# Nanobody interface with a Thermomicrobium roseum DUF192 protein

## The starting design

The target is a DUF192 domain-containing protein from Thermomicrobium roseum, and the binder is a nanobody. All structures here are models, and all effects on binding are computed estimates that no experiment has tested.

Target sequence: MMTVAVSPTLPYAIKYRKHGRIVCLGKICRNDDGELIFGVPYKGRPFRTPSLPLPVYLHLLAAGVRWWIIRFDDQRKAYRIELARVDRVATIGTDGELTVPLRMFEACPYPEWPYAVRSVLIR

Starting nanobody: QVQLVESGGGLVQAGGSLRLSCGASGTIFRIVYMGWYRQASGKQRELVASITSDGFTYYADSVKGRFTISRDNAKNTVYLQMNSLKPEDTAVYYCKAISFGPTRLRSYWGQGTQVTVSS

Numbering runs sequentially along each chain and follows no antibody scheme.

The nanobody's CDR1 and CDR2 lie against the target helix spanning Leu54 to Ala63, and CDR2 also reaches the target's N-terminal loop at Ala5. CDR3 covers a hydrophobic patch around target Leu54, Ile92 and Leu98 and hydrogen-bonds to a second helix at Asp87 and Arg88. In the framework, binder Asp61 forms a salt bridge with target Arg30.

Each variant is built on, and compared with, the working design, meaning the best one so far.

## Contacts across the three CDRs

Grafting T103N and S107H onto the starting design is predicted to loosen its grip. In CDR3, Thr103 makes a backbone hydrogen bond with target Ile92, and Ser107 hydrogen-bonds to target Asp87. The variant has no reliable placement on the target, so neither swap can be singled out. Both are dropped.

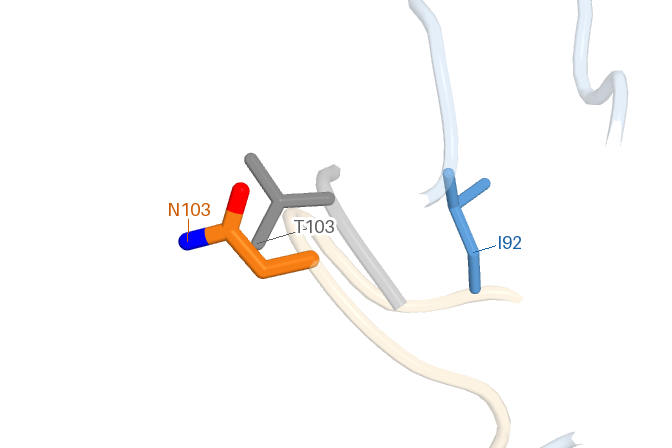
T103N beside target Ile92, with the old side chain in gray, the new one in orange and the target in blue. In every panel, a dashed line is a polar contact in that particular model; the text counts only contacts that most of the models share.

For Y33H with T57S, the prediction in a word is worse. CDR1 Tyr33 rests against target Leu61 and Ala62, while CDR2 Thr57 hydrogen-bonds to the backbone of target Ala5. Both replacements are smaller and less hydrophobic, which may matter, but the modeled pose is too uncertain to tell. Neither is kept.

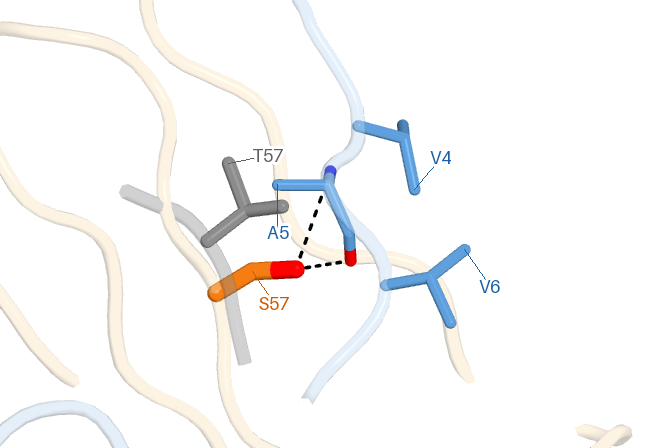
T57S with target Val4, Ala5 and Val6.

Against the target, the L105W and S107K variant is predicted to perform worse than the working design. CDR3 Leu105 nestles among target Leu54, Tyr57, Asp87 and Leu98. Lysine at 107 could in principle pair with Asp87, but no dependable complex emerges, and the pair is discarded.

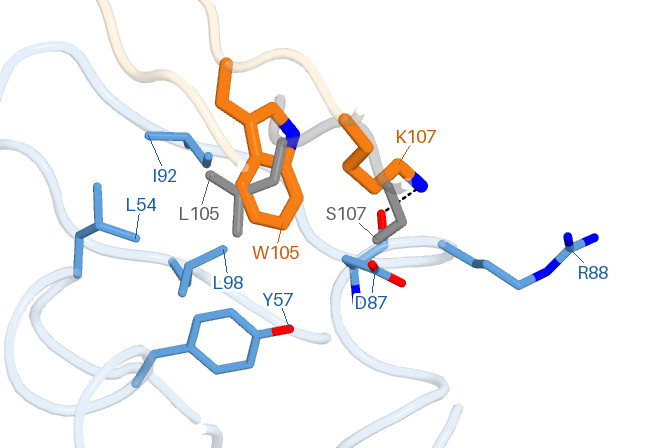
L105W and S107K with target Leu54, Tyr57, Asp87, Arg88, Ile92 and Leu98.

The expected consequence of L105W alone is weakened binding. The pose is again uncertain, so this swap suffices to unsettle it. The pocket that holds leucine probably cannot fit tryptophan's broad, rigid rings, and Leu105 stays.

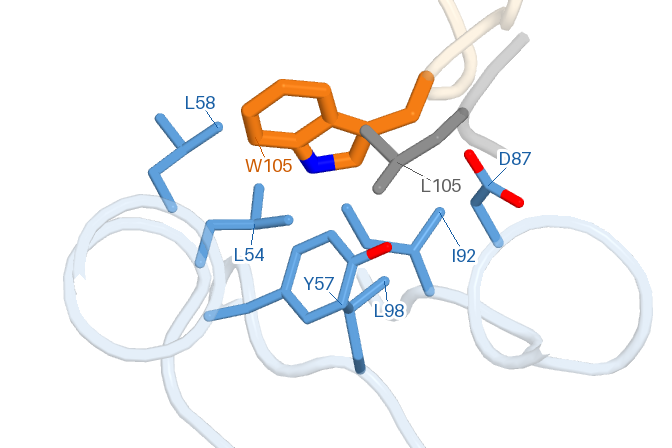
L105W among target Leu54, Tyr57, Leu58, Asp87, Ile92 and Leu98.

According to the prediction, Y58S with S107K makes the binder worse at holding the target. The swaps remove the CDR2 ring lying over target Ala62 and Ala63, along with the hydroxyl that bonds to Asp87. With no trustworthy pose, their effects cannot be separated, and both are set aside.

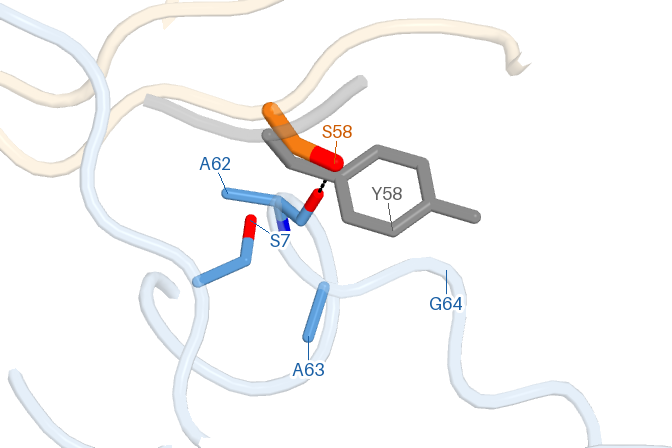
Y58S with target Ser7, Ala62, Ala63 and Gly64.

What Y33M and R104M produce in the model is weaker binding. Methionine lacks both the flat ring that Tyr33 sets against the helix and the polar group with which CDR3 Arg104 can bond to the backbone of target Arg88. The variant cannot be placed with confidence, and the starting design remains the working design.

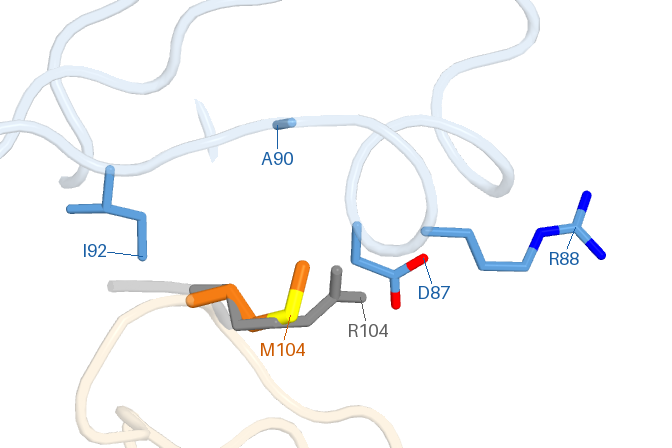
R104M with target Asp87, Arg88, Ala90 and Ile92.

## CDR2, the His59 helix and the N-terminal loop

Adding F56L and T57V to the working design improves its predicted grip. Binder Leu56 keeps the contact Phe56 has with target His59 and also reaches Val4 and Val6. Binder Val57 trades threonine's bond to Ala5 for contact with target Thr3 and backbone hydrogen bonds with Val4 and Val6. The pair seems to draw the largely nonpolar target loop alongside CDR2, and both swaps are carried forward.

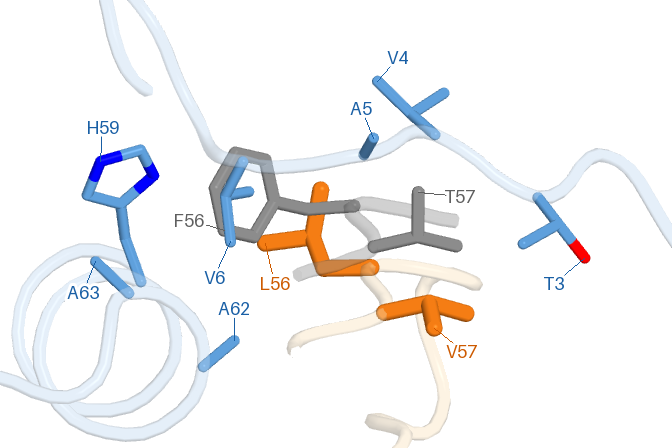
F56L and T57V with target Thr3 to Val6, His59, Ala62 and Ala63.

Summed up in a word, T52L is predicted to be better. CDR2 Thr52 touches target Leu58, whereas leucine spans both Leu58 and Ala62. A longer, wholly nonpolar side chain likely covers this hydrophobic face of the helix more fully. Leu52 joins the working design.

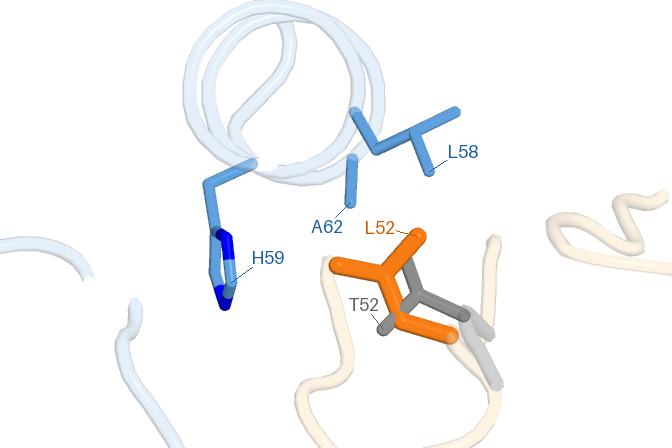
T52L with target Leu58, His59 and Ala62.

The L56F and Y58G variant is expected to outperform the working design. Binder Leu56 by now contacts only target Val4, and the restored phenylalanine lies against His59 and Ala62. Gly58 merely grazes Ala62, giving up tyrosine's coverage of target Ala62 to Gly64.

Elsewhere, binder Ser50 gains contact with target Ala62, Leu105 regains Leu54, and the salt bridge from Asp61 to Arg30 returns, though Arg104 loses its bond to Arg88. Removing the tyrosine may let the nanobody settle differently, but neither swap is tested alone. Both are kept.

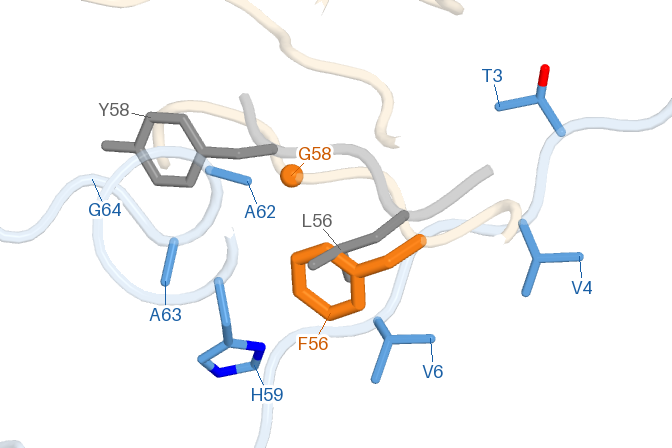
L56F and Y58G with target Thr3, Val4, Val6, His59 and Ala62 to Gly64.

The modeled consequence of F56L with P102M is weakened binding. Binder residue 56 leaves target His59 and Ala62 for Val6, and Leu105 loses target Leu54. CDR3 Met102 only brushes target Ile92, as proline does. Since F56L also appears in an earlier improvement, its value may depend on its neighbors, or losing the proline may be the cost here. Neither swap is retained.

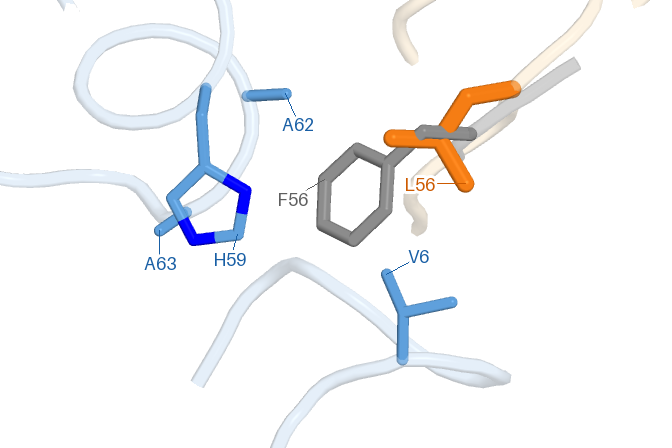
F56L with target Val6, His59, Ala62 and Ala63.

By prediction, F56R with Y59F leaves the binder about as good at holding the target. Arg56 only skims target Val4, His59 and Ile122, and CDR2 residue 59 exchanges contact with target Ala5 for a faint touch on Ala62. Binder Ser50 and Leu105 also lose packing against Ala62 and Leu54, respectively. The contacts do not explain why these losses are tolerated. The working design is unchanged.

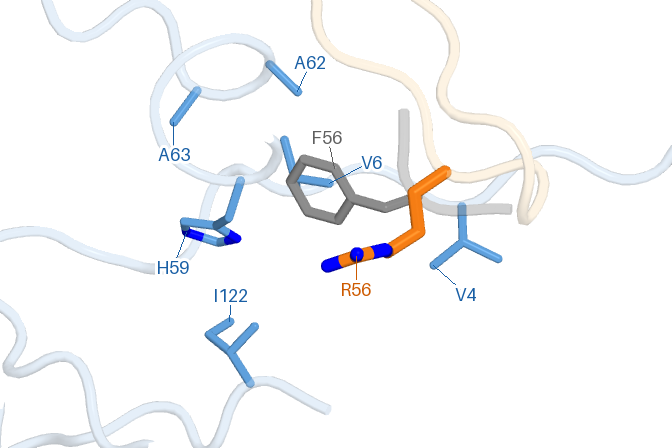
F56R with target Val4, Val6, His59, Ala62, Ala63 and Ile122.

## The two helices and their margins

Together, V32W and T103Y produce much weaker predicted binding. CDR1 Trp32 still meets target Leu58, as valine does, but binder Tyr103 loses the backbone bond to target Ile92 and hardly reaches it. Either large ring could be pushing the loops out of position. Both are dropped.

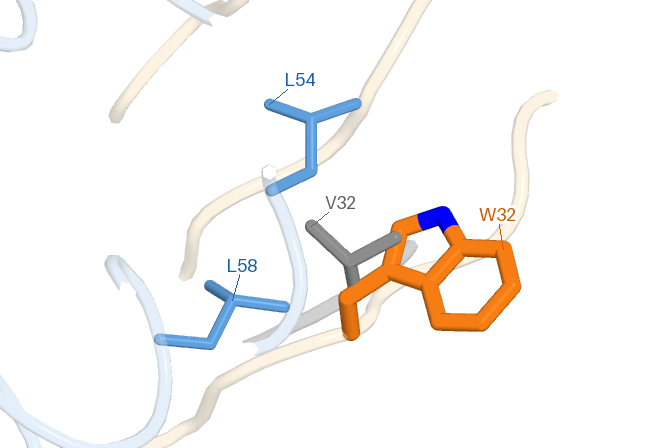
V32W with target Leu54 and Leu58.

Introducing G55L loosens the working design's modeled grip. CDR2 Gly55 lightly touches target Val4, and leucine does little more at Ala5. Binder Arg104 recovers its bond to Arg88, while Leu105 loses Leu54. Glycine allows backbone angles that leucine disfavors, so the loop's shape may suffer. Gly55 stays.

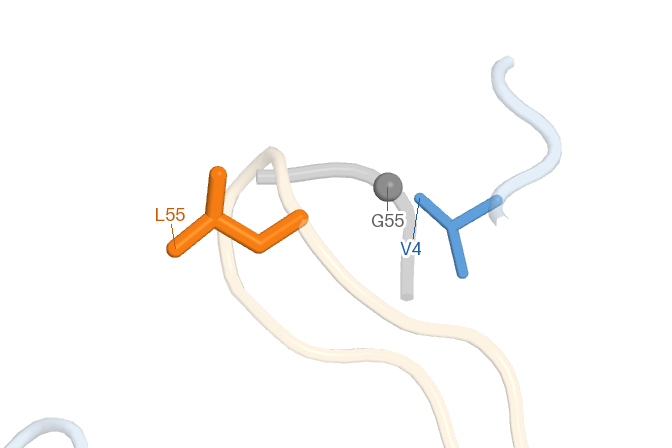
G55L beside target Val4.

For Y33G with F56N, the computed verdict is far worse. Both binder rings lie on the same helix, Tyr33 against Leu61 and Ala62 and Phe56 against His59 and Ala62. Glycine and asparagine offer little nonpolar surface in their place, which plausibly explains why no credible pose remains. The pair is discarded.

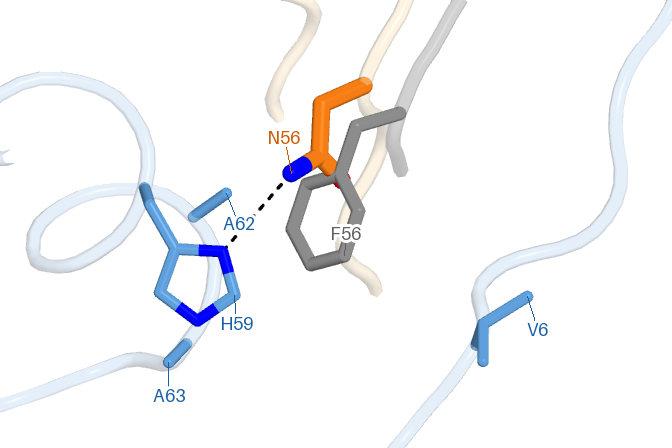
F56N with target Val6, His59, Ala62 and Ala63.

The I98G variant is predicted to perform far worse than the working design. CDR3 Ile98 makes only glancing contact with target Leu61 and Asp87, and glycine makes none that lasts. However, binder Lys96 loses its salt bridge with Asp87 and Leu105 loses target Leu98, which a new backbone bond between binder Val57 and target Ser7 does not offset. Ile98 probably braces CDR3 so that its neighbors can engage, and it is retained.

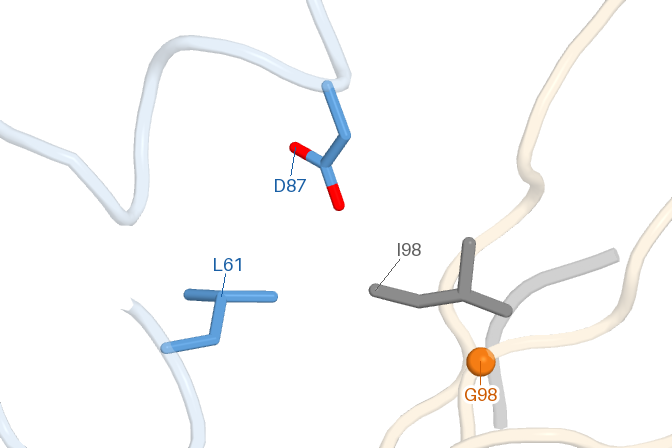
I98G with target Leu61 and Asp87.

## The CDR2 edge and the Ile92 patch

The predicted consequence of V57R with F100H is strengthened binding. Binder Val57 sits against target Val4 and Ala5, whereas arginine only grazes Ala5 and Val6. In CDR3, His100 keeps phenylalanine's contacts with target Leu54 and Ile92, so a smaller, more polar ring appears to fit there. Binder Arg104 regains its bond to the Arg88 backbone. That may contribute, but it also returns with G55L, so the contacts do not fully explain the gain. Both swaps are carried forward.

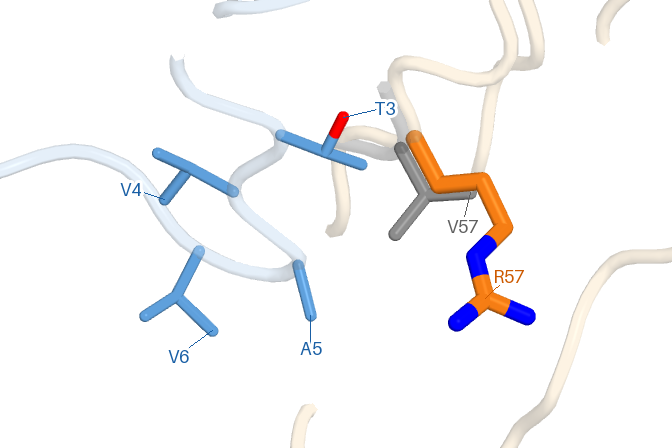
V57R with target Thr3, Val4, Ala5 and Val6.

According to the prediction, S53D makes the binder no better or worse at holding the target. Neither serine nor aspartate at this CDR2 position has a persistent target contact, so the added charge presumably finds no partner. Ser53 stays.

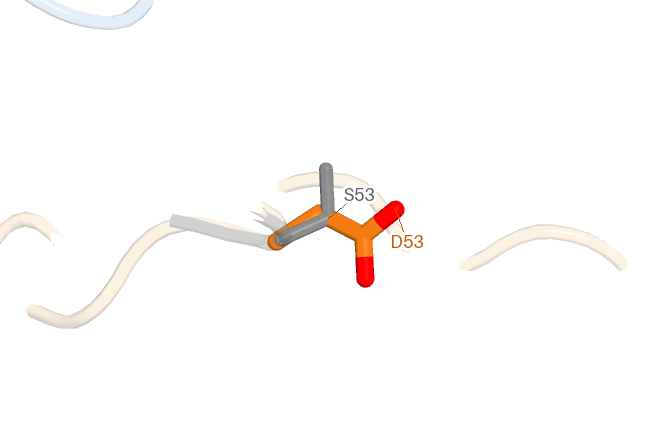
S53D, with no target residue near enough to be drawn.

## The resulting design

The best design overall is the variant that adds V57R and F100H. It differs from the start by T52L, T57R, Y58G and F100H, with residue 56 back to phenylalanine. Its predicted binding is far better than the starting design's, and its interface is modeled with confidence.

Final nanobody: QVQLVESGGGLVQAGGSLRLSCGASGTIFRIVYMGWYRQASGKQRELVASILSDGFRGYADSVKGRFTISRDNAKNTVYLQMNSLKPEDTAVYYCKAISHGPTRLRSYWGQGTQVTVSS

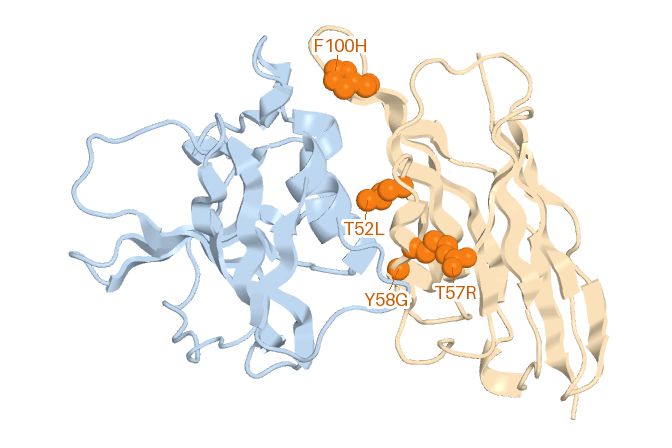
The whole final complex, with the target in pale blue, the binder in pale orange and the side chains that differ from the start as orange spheres.

## What the target wants

The predictions favor nonpolar coverage of the target helix from Leu58 to Ala62, supplied by binder Val32, Tyr33, Leu47, Leu52 and Phe56, with Ser50 bonding to the Ala62 backbone. Leucine at 52 is the one gain traced to a single swap. Every variant replacing Tyr33 fares worse, though each carries a second swap. Position 56 is more permissive, and the best design does without tyrosine at 58 or close packing at 57.

In CDR3, the models favor leucine at 105 for the pocket lined by target Leu54, Tyr57, Ile92 and Leu98, a ring at 100, and isoleucine at 98 as likely support. Polar contacts surround this core: binder Lys96 and Ser107 meet target Asp87, Thr103 and Arg104 bond to the backbones of target Ile92 and Arg88, and framework Asp61 pairs with target Arg30.

The predictions argue most directly against tryptophan at binder position 105, glycine at 98 and leucine at 55. On the evidence of paired swaps only, they also discourage large rings at 32 and 103 together, longer side chains at 107, and stripping the rings from both 33 and 56.